# Side-chain swaps in a minibinder against a *Microbacterium* helix-hairpin-helix protein

The starting design was an 86-residue minibinder that rested its second and third helices on a helix-hairpin-helix protein from *Microbacterium*, possibly one domain of it. All structures and binding effects were computed by evaluating modelled interfaces, and none was measured.

Target: MSAASDGLPSGIGRPALRALESAGLRTLMDVAGRSRDEIAALHGVGPAAVRTLDTALAEAGLRFSS

Starting binder: SEAERLARRLIREIARFIRRAARRYGVNPDYVRHARRIARRYILHTMRRARRRGESSEEVFLELRRELRRWALRVIREEARRRRQQ

Predicted complex (target, then binder):
Amino acid sequence: MSAASDGLPSGIGRPALRALESAGLRTLMDVAGRSRDEIAALHGVGPAAVRTLDTALAEAGLRFSS
Amino acid sequence: SEAERLARRLIREIARFIRRAARRYGVNPDYVRHARRIARRYILHTMRRARRRGESSEEVFLELRRELRRWALRVIREEARRRRQQ
């Protein structure tokens, strides 16, 4: 069972993974520290990736900061 | 219940850990409150889920404590570096 502090869901796609890593966001708990708008504004992070992140966050009991 | 008691204990322990790390690396209270809020939500969710699944609350507590201490130290150190670069 992967922990929310261990990584990001691979299902968001390679462009989104690269964008999050470039922004210093390596885990779901890191993403929970940012706003949805901030994440959606990253180049390579599309609406589908944001929806997938929303679901993954919720499964871990987390959410975007705003 | 045991899960609820352990969750409250873990929230307190992680909060203390975050505060001590923030003091060591010079991270301000706003970020500390932010990090504590995230940890609290994750702890409550994870311990409640473990209870629903019949998992050992003690084993999950120990695993979660280890996970959160690693996470907290990393994010506090990263925030300190970020502040120095501004």
């Amino acid at each position: 069972m992967s922990a929310a502090s261990d990584g990001l869901p691979s299902g968001i796609g390679r462009p989104a993974l690269r964008a999050l890593e470039s922004a210093g966001l390596r885990t779901l708990m890191d993403v929970a520290g940012r706003s949805r708008d901030e994440i959606a504004a990253l180049h390579g992070v599309g609406p589908a990736a944001v929806r997938t992140l929303d679901t993954a966050l919720a499964e871990a009991g987390l959410r975007f900061s705003s | 219940s045991e899960a609820e008691r352990l969750a409250r204990r873990l929230i307190r322990e992680i909060a203390r850990f975050i505060r001590r790390a923030a003091r060591r690396y010079g991270v301000n209270p706003d970020y500390v409150r932010h990090a504590r809020r995230i940890a609290r939500r994750y702890i409550l969710h994870t311990m409640r889920r473990a209870r629903r699944r019949g998992e050992s609350s003690e084993e999950v507590f120990l695993e979660l404590r280890r996970e959160l201490r690693r996470w907290a130290l990393r994010v506090i150190r990263e925030e300190a570096r970020r502040r120095r670069q501004q």

The binder's Tyr42, Leu68 and Trp71 gathered around target Met29, while its His34 and Ile38 lay against target Gly33 and Ala32. Farther along the second helix, His45 and Arg49 hydrogen-bonded to the backbone of target Glu59. On the third, Glu67 met the target's N-terminal segment, and Arg74 and Glu78 formed salt bridges with target Asp30 and Arg26, respectively.

Each mutant was made from the best design so far, the incumbent, and compared with it. All swaps were in the binder.

## H34L

His34, on the second helix, lay against target Gly33 and hydrogen-bonded to its backbone. H34L was expected to improve binding, and the mutant became the incumbent. Leucine kept the packing without the hydrogen bond. Glycine leaves its backbone exposed, and an aliphatic side chain may have fitted that surface more comfortably than a rigid ring.

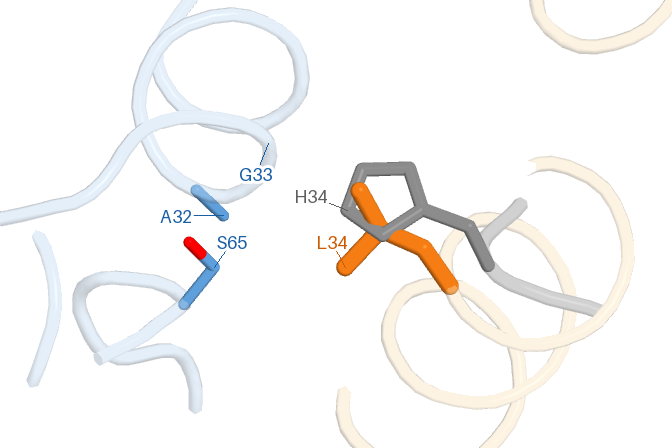
H34L beside target Ala32, Gly33 and Ser65, with the old side chain gray, the new one orange and target residues blue. Dashes in these pictures mark polar contacts in a single prediction; the discussion ignores those that don't recur across predictions.

## V75D

Val75, on the third helix, only grazed target Asp30. V75D weakened predicted binding and was dropped. The new aspartate stood close to Asp30, so repulsion between the carboxylates was the likely cause.

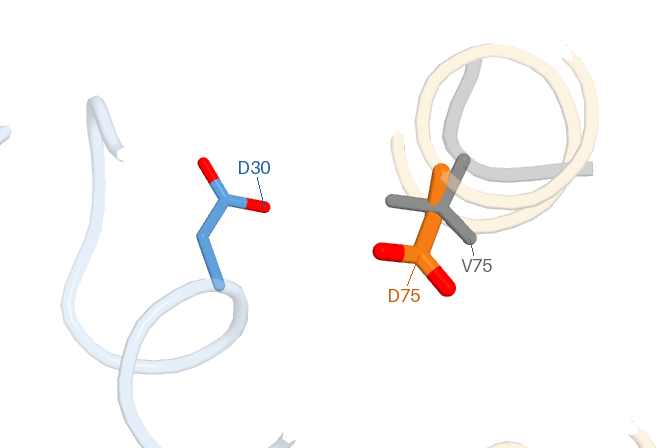
V75D near target Asp30.

## R74K

Arg74 lay along target Arg26, despite their like charges, and formed a salt bridge with target Asp30. Following R74K, the target was predicted to be bound less well than by the incumbent. Lysine kept the bridge and reached the backbone of target Gly24, but left Arg26, which also lost its bridge to binder Glu78. Arginine's flat guanidinium group can stack against another arginine, so charge alone was probably an incomplete substitute.

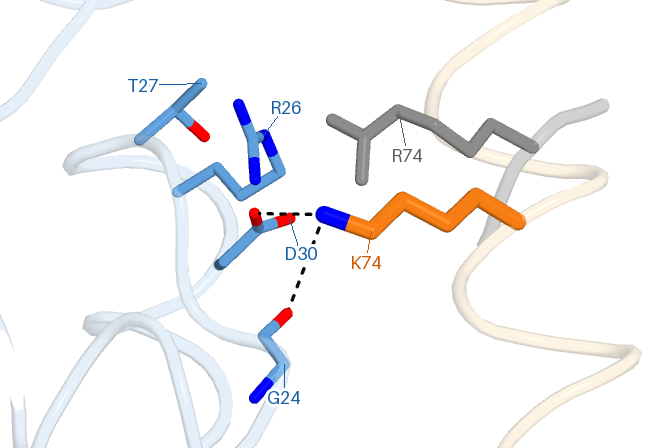
R74K among target Gly24, Arg26, Thr27 and Asp30.

## I38Y

Ile38, on the second helix, nestled against target Met29 and Ala32. With I38Y, the binder's engagement was predicted to be severely impaired. The mutant could not be placed reliably on the target, which suggested too little room for an aromatic ring.

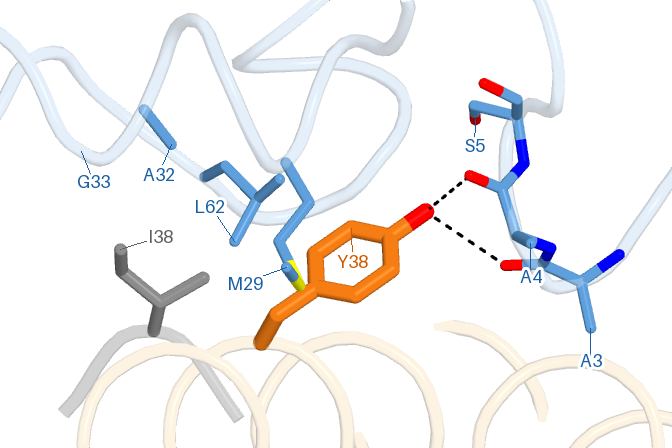
I38Y with target Met29, Ala32, Gly33 and Leu62.

## L34I and E67I

Leu34 covered target Gly33, while Glu67, on the third helix, touched and hydrogen-bonded to target Ser5. L34I with E67I was expected to weaken binding greatly. Ile34 only brushed target Gly33 and Ser65, and Ile67 moved to target Met1, with no hydrogen bond. Binder Ile38 also left target Met29. Either branching close to the backbone at 34 or lost polarity at 67 could have been responsible.

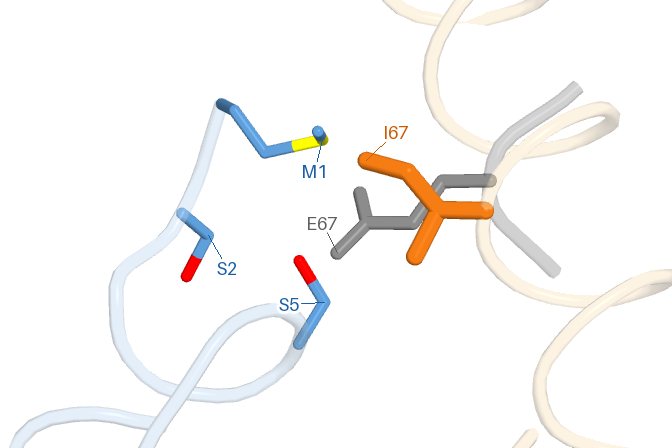
E67I near target Met1, Ser2 and Ser5.

## L34K

This mutant again replaced Leu34 over target Gly33. L34K left predicted binding essentially unchanged, and leucine was retained. Lysine lay on Gly33 and hydrogen-bonded to its backbone, as histidine had. That bond therefore seemed less important than a flexible aliphatic stretch, which leucine and lysine both offer.

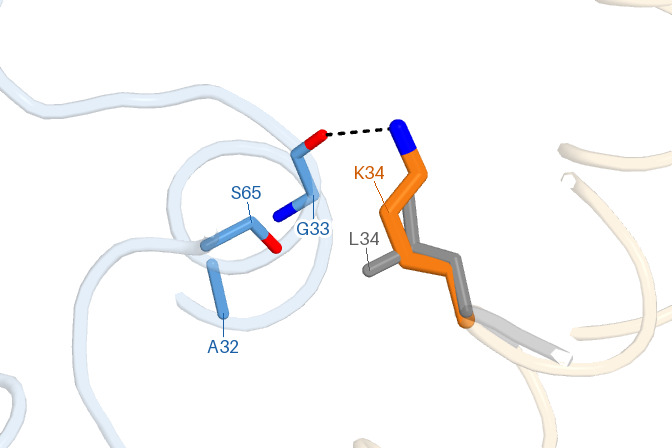
L34K beside target Ala32, Gly33 and Ser65.

## R74M

Arg74 spanned target Arg26 and Asp30. After R74M, the target was predicted to be bound far less well than by the incumbent. Methionine touched Asp30 but could not pair with its charge, and binder Glu78 again lost target Arg26. The larger penalty than with lysine suggested that this patch needed a charged partner.

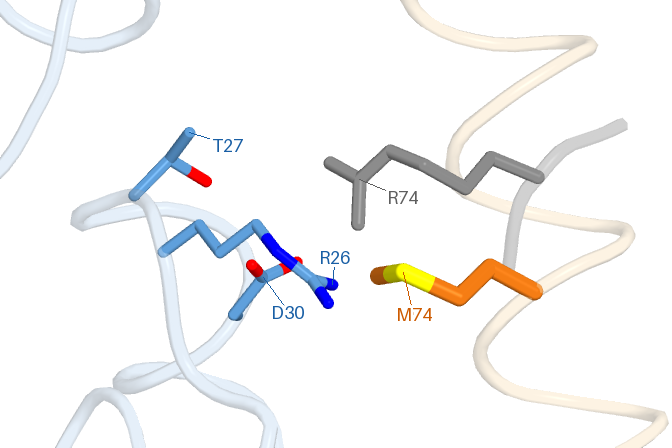
R74M with target Arg26, Thr27 and Asp30.

## R41Y

Arg41, on the second helix, rested against the like-charged target Arg63. With R41Y, engagement was predicted to be impaired. Tyrosine merely skimmed target Gly61, Leu62 and Arg63. The lost packing apparently outweighed any relief from separating the positive charges.

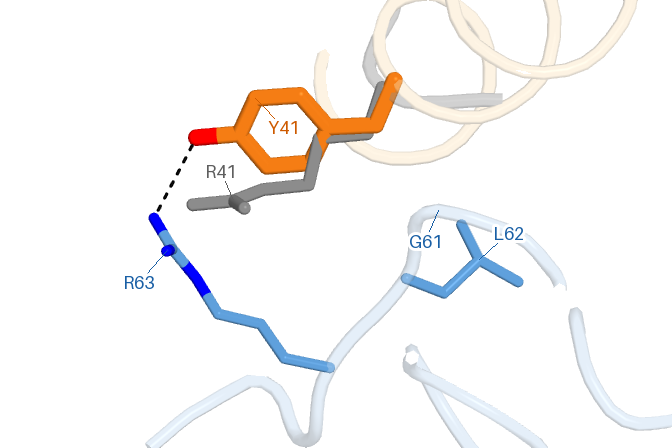
R41Y beside target Gly61, Leu62 and Arg63.

## L68V and R74E

On the third helix, Leu68 touched target Met29, and Arg74 engaged target Arg26 and Asp30. L68V with R74E was expected to weaken binding. Valine made no lasting contact, and glutamate scarcely reached Arg26. Binder Ile38, Tyr42 and Glu67 also lost interactions, suggesting a general loosening that this mutant could not assign to either swap.

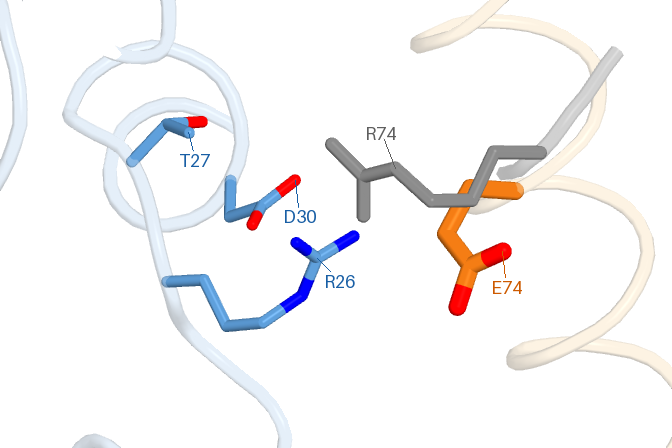
R74E, from the double mutant, near target Arg26, Thr27 and Asp30.

## W71M

Trp71, on the third helix, lay against target Met29. W71M sharply weakened predicted binding. No dependable bound arrangement emerged, probably because a thin, flexible side chain could not replace the broad indole surface.

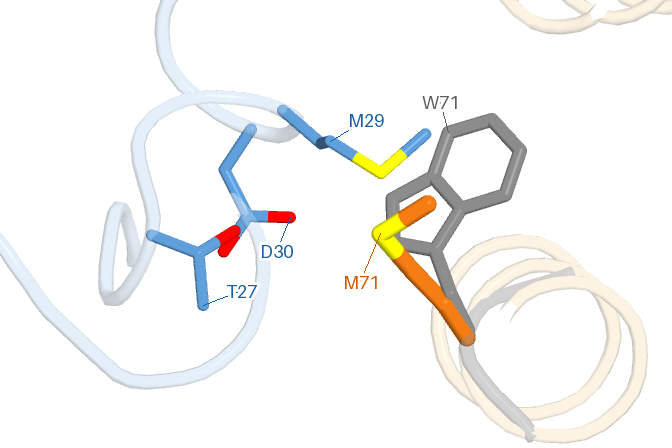
W71M near target Thr27, Met29 and Asp30, with the mutant laid onto the incumbent's pose.

## R74E

Here Arg74, the partner of target Arg26 and Asp30, was swapped alone. Following R74E, the target was predicted to be bound less well than by the incumbent. Glutamate formed a salt bridge with Arg26 but sat near the like-charged Asp30, and binder Glu78 lost its own bridge. Like lysine, it served only part of the charged patch, which may explain why both cost less than methionine yet fell short of arginine.

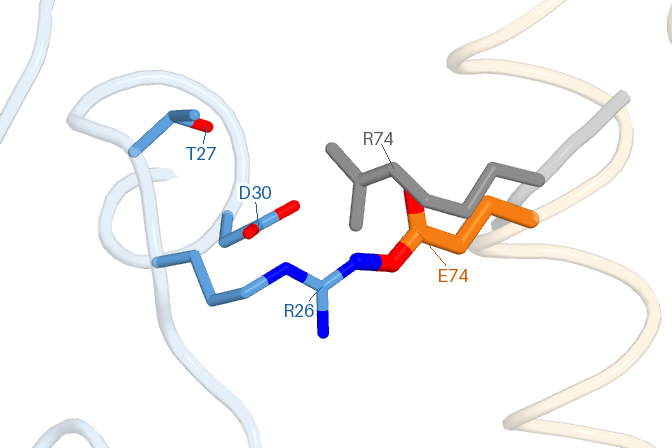
The single swap R74E with target Arg26, Thr27 and Asp30.

## R49K and L68V

In the incumbent, Arg49 on the second helix made only glancing contact with target Glu59, and Leu68 touched target Met29. With R49K and L68V, engagement was predicted to be enhanced, and both swaps were carried forward. Lys49 hydrogen-bonded to the Glu59 backbone and binder His45 settled against Glu59, while Val68 had no stable contact. A closer fit at Glu59 was a plausible reason, although neither swap was tested alone.

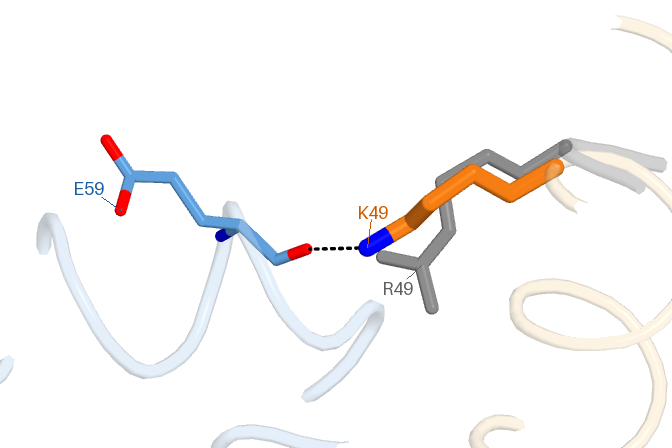
R49K beside target Glu59.

## R41K and E67H

Arg41 lay on target Arg63, and Glu67 hydrogen-bonded to the side chain and backbone of target Ser5. R41K with E67H was expected to leave binding much as it was, so the incumbent stood. Lys41 made only faint contacts, whereas His67 touched target Met29 and hydrogen-bonded to target Asp6 and the Ala4 backbone. A loss at one site may have offset a gain at the other, or both swaps may have been neutral.

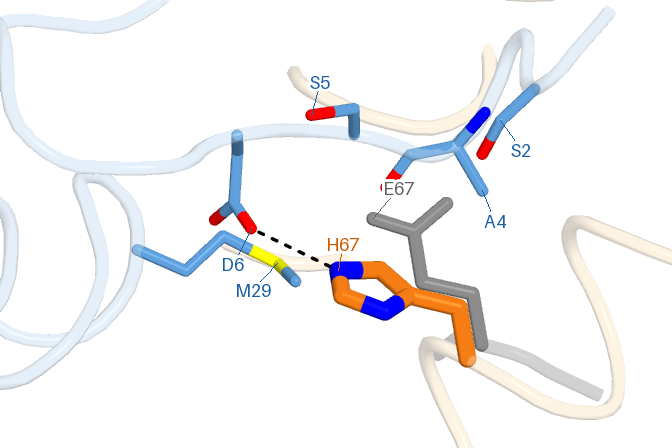
E67H with target Ala4, Ser5, Asp6 and Met29.

## Y42K and E67A

Tyr42, on the second helix, lay among target Ala4, Met29 and Leu62, while Glu67 held target Ser5. Y42K with E67A greatly weakened predicted binding. Lys42 still touched Met29 and gained a salt bridge to target Asp6, and Ala67 touched Ala4, but the binder shifted and its His45 lost packing against target Glu59. The new bridge apparently could not compensate for removing both an aromatic ring and a polar side chain, whose separate costs remained unknown.

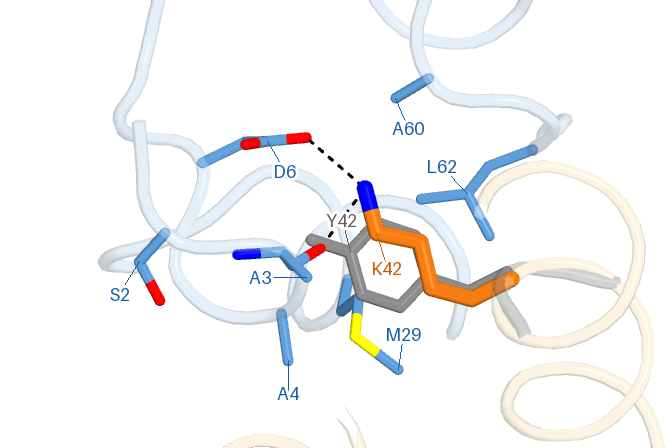
Y42K among target Ala3, Ala4, Asp6, Met29 and Leu62.

## E67Q

Glu67, still bonded to target Ser5, was next swapped alone. Following E67Q, the target was predicted to be bound better than before, and this mutant became the incumbent. Glutamine hydrogen-bonded to target Asp6 and the Ala4 backbone and touched target Met29. Binder Tyr42 and Thr46 also gained contacts with the target's N-terminal segment. A neutral amide can donate hydrogen bonds to an aspartate that glutamate would repel, which probably let this segment settle closer.

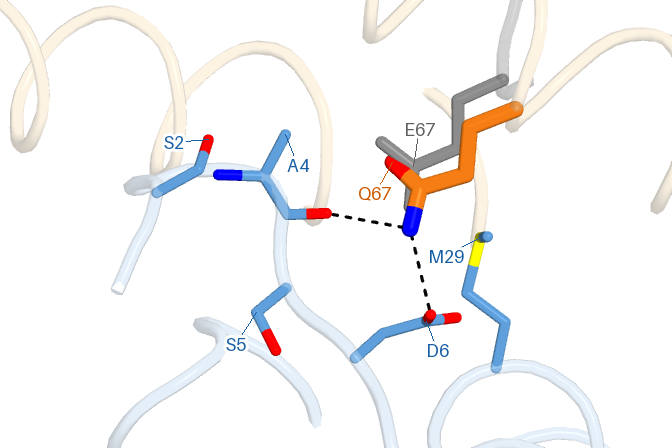
E67Q with target Ala4, Ser5, Asp6 and Met29.

## H45Q and R74K

His45, on the second helix, covered target Glu59, Ala60 and Gly61 and bonded to the Glu59 backbone, while Arg74 spanned target Arg26 and Asp30. With H45Q and R74K, engagement was predicted to be badly impaired. The binder shifted, Gln45 bonded to the Gly61 backbone, and Lys74 moved to target Gly33 and Arg34. Binder Leu34 and Ile38 lost their usual partners. R74K alone had been unfavorable in an earlier incumbent, so the loss could not be laid on H45Q alone.

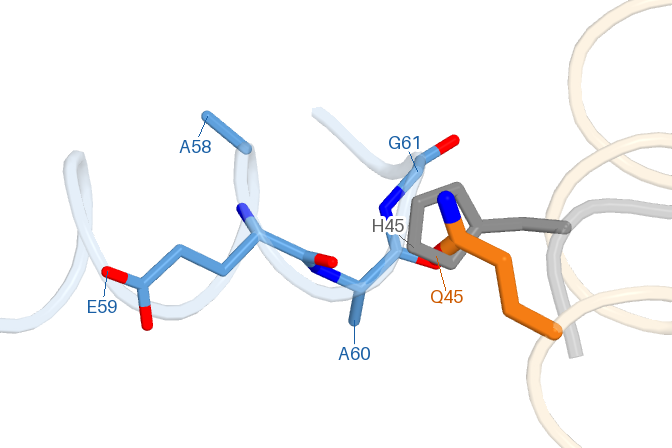
H45Q beside target Glu59, Ala60 and Gly61.

## W71Y

By this stage, Trp71 both lay on target Met29 and hydrogen-bonded to target Asp30. W71Y was expected to weaken binding greatly. Tyrosine touched target Met29, Ala32 and Gly33 in a shifted pose that displaced binder Leu34 and Ile38, and the Asp30 bond was gone. Taken with W71M, this suggested that the indole's size and shape held the binder in register.

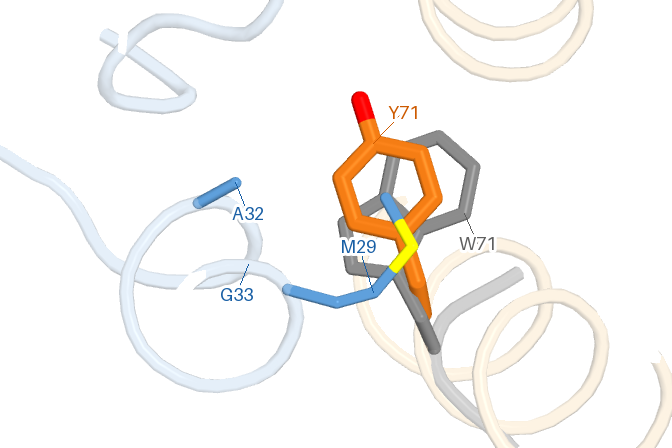
W71Y with target Met29, Ala32 and Gly33, with the old binder laid onto the new pose.

## H45Y

His45, lying across target Glu59, Ala60 and Gly61, was now swapped alone. H45Y markedly weakened predicted binding. Tyrosine kept the same contacts, including the backbone hydrogen bond, so these did not explain the result. Binder Tyr42 and Thr46 lost interactions with the target's N-terminal segment, which the larger ring may have disturbed.

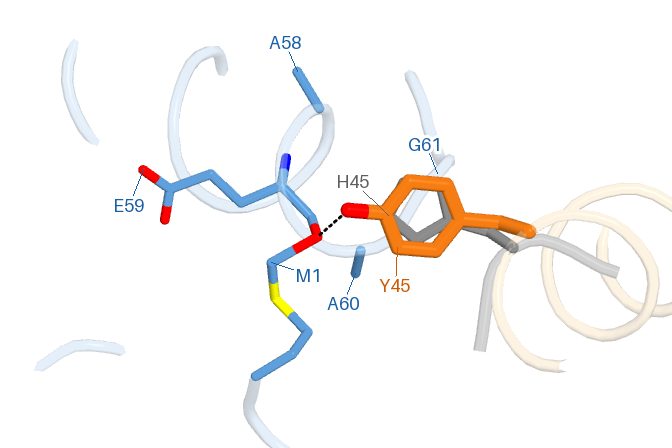
H45Y with target Met1, Glu59, Ala60 and Gly61.

## I38V

Ile38 sat against target Met29 and Ala32. Following I38V, the target was predicted to be bound far less well than by the incumbent. Valine kept both partners, but binder Tyr42 lost target Asp6, Leu62 and its bond to the Ala4 backbone, turning toward target Ser2. The size of the penalty was not obvious from the contacts, though with I38Y it suggested a site sensitive to volume in either direction.

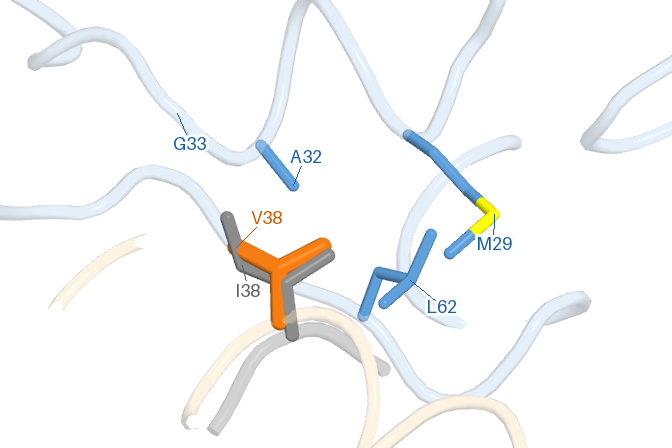
I38V with target Met29, Ala32, Gly33 and Leu62.

## The final design

The best design carried H34L, R49K, E67Q and L68V. It was predicted to bind far better than the starting design, with a confidently modelled interface in which Val68 did touch target Met29.

Final binder: SEAERLARRLIREIARFIRRAARRYGVNPDYVRLARRIARRYILHTMRKARRRGESSEEVFLELRRQVRRWALRVIREEARRRRQQ

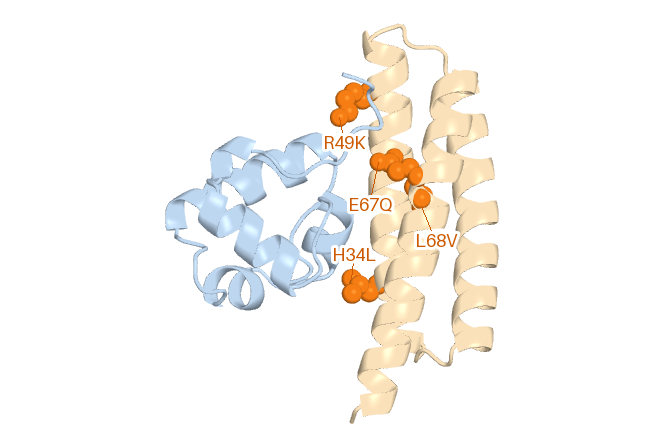
The final complex, with the target pale blue, the binder pale orange and the side chains that differ from the start as orange spheres.

## What the predictions favored

The predictions favored a closely fitted core around target Met29 and Ala32, built from binder Ile38, Trp71 and probably Tyr42. Both a larger and a smaller residue at 38 were heavily penalized, as were methionine and tyrosine at 71. Over target Gly33, leucine or lysine at 34 served better than histidine.

Around this core, they favored a neutral hydrogen-bond donor at 67, with glutamine the clearest case, facing target Asp6 and the Ala4 backbone. The stretch from target Glu59 to Gly61 suited the compact ring of His45 and probably Lys49, whose benefit was seen only alongside Val68. Arginine was preferred at 74, where it could both lie along target Arg26 and pair with Asp30, and it also outperformed tyrosine at 41, against target Arg63.

The changes to avoid were acids at 74 or 75 beside target Asp30, a nonpolar residue at 74, and tyrosine at 45. New salt bridges did not rescue the mutants in which the binder had shifted, so the predictions put preserving the core's fit ahead of adding charge pairs.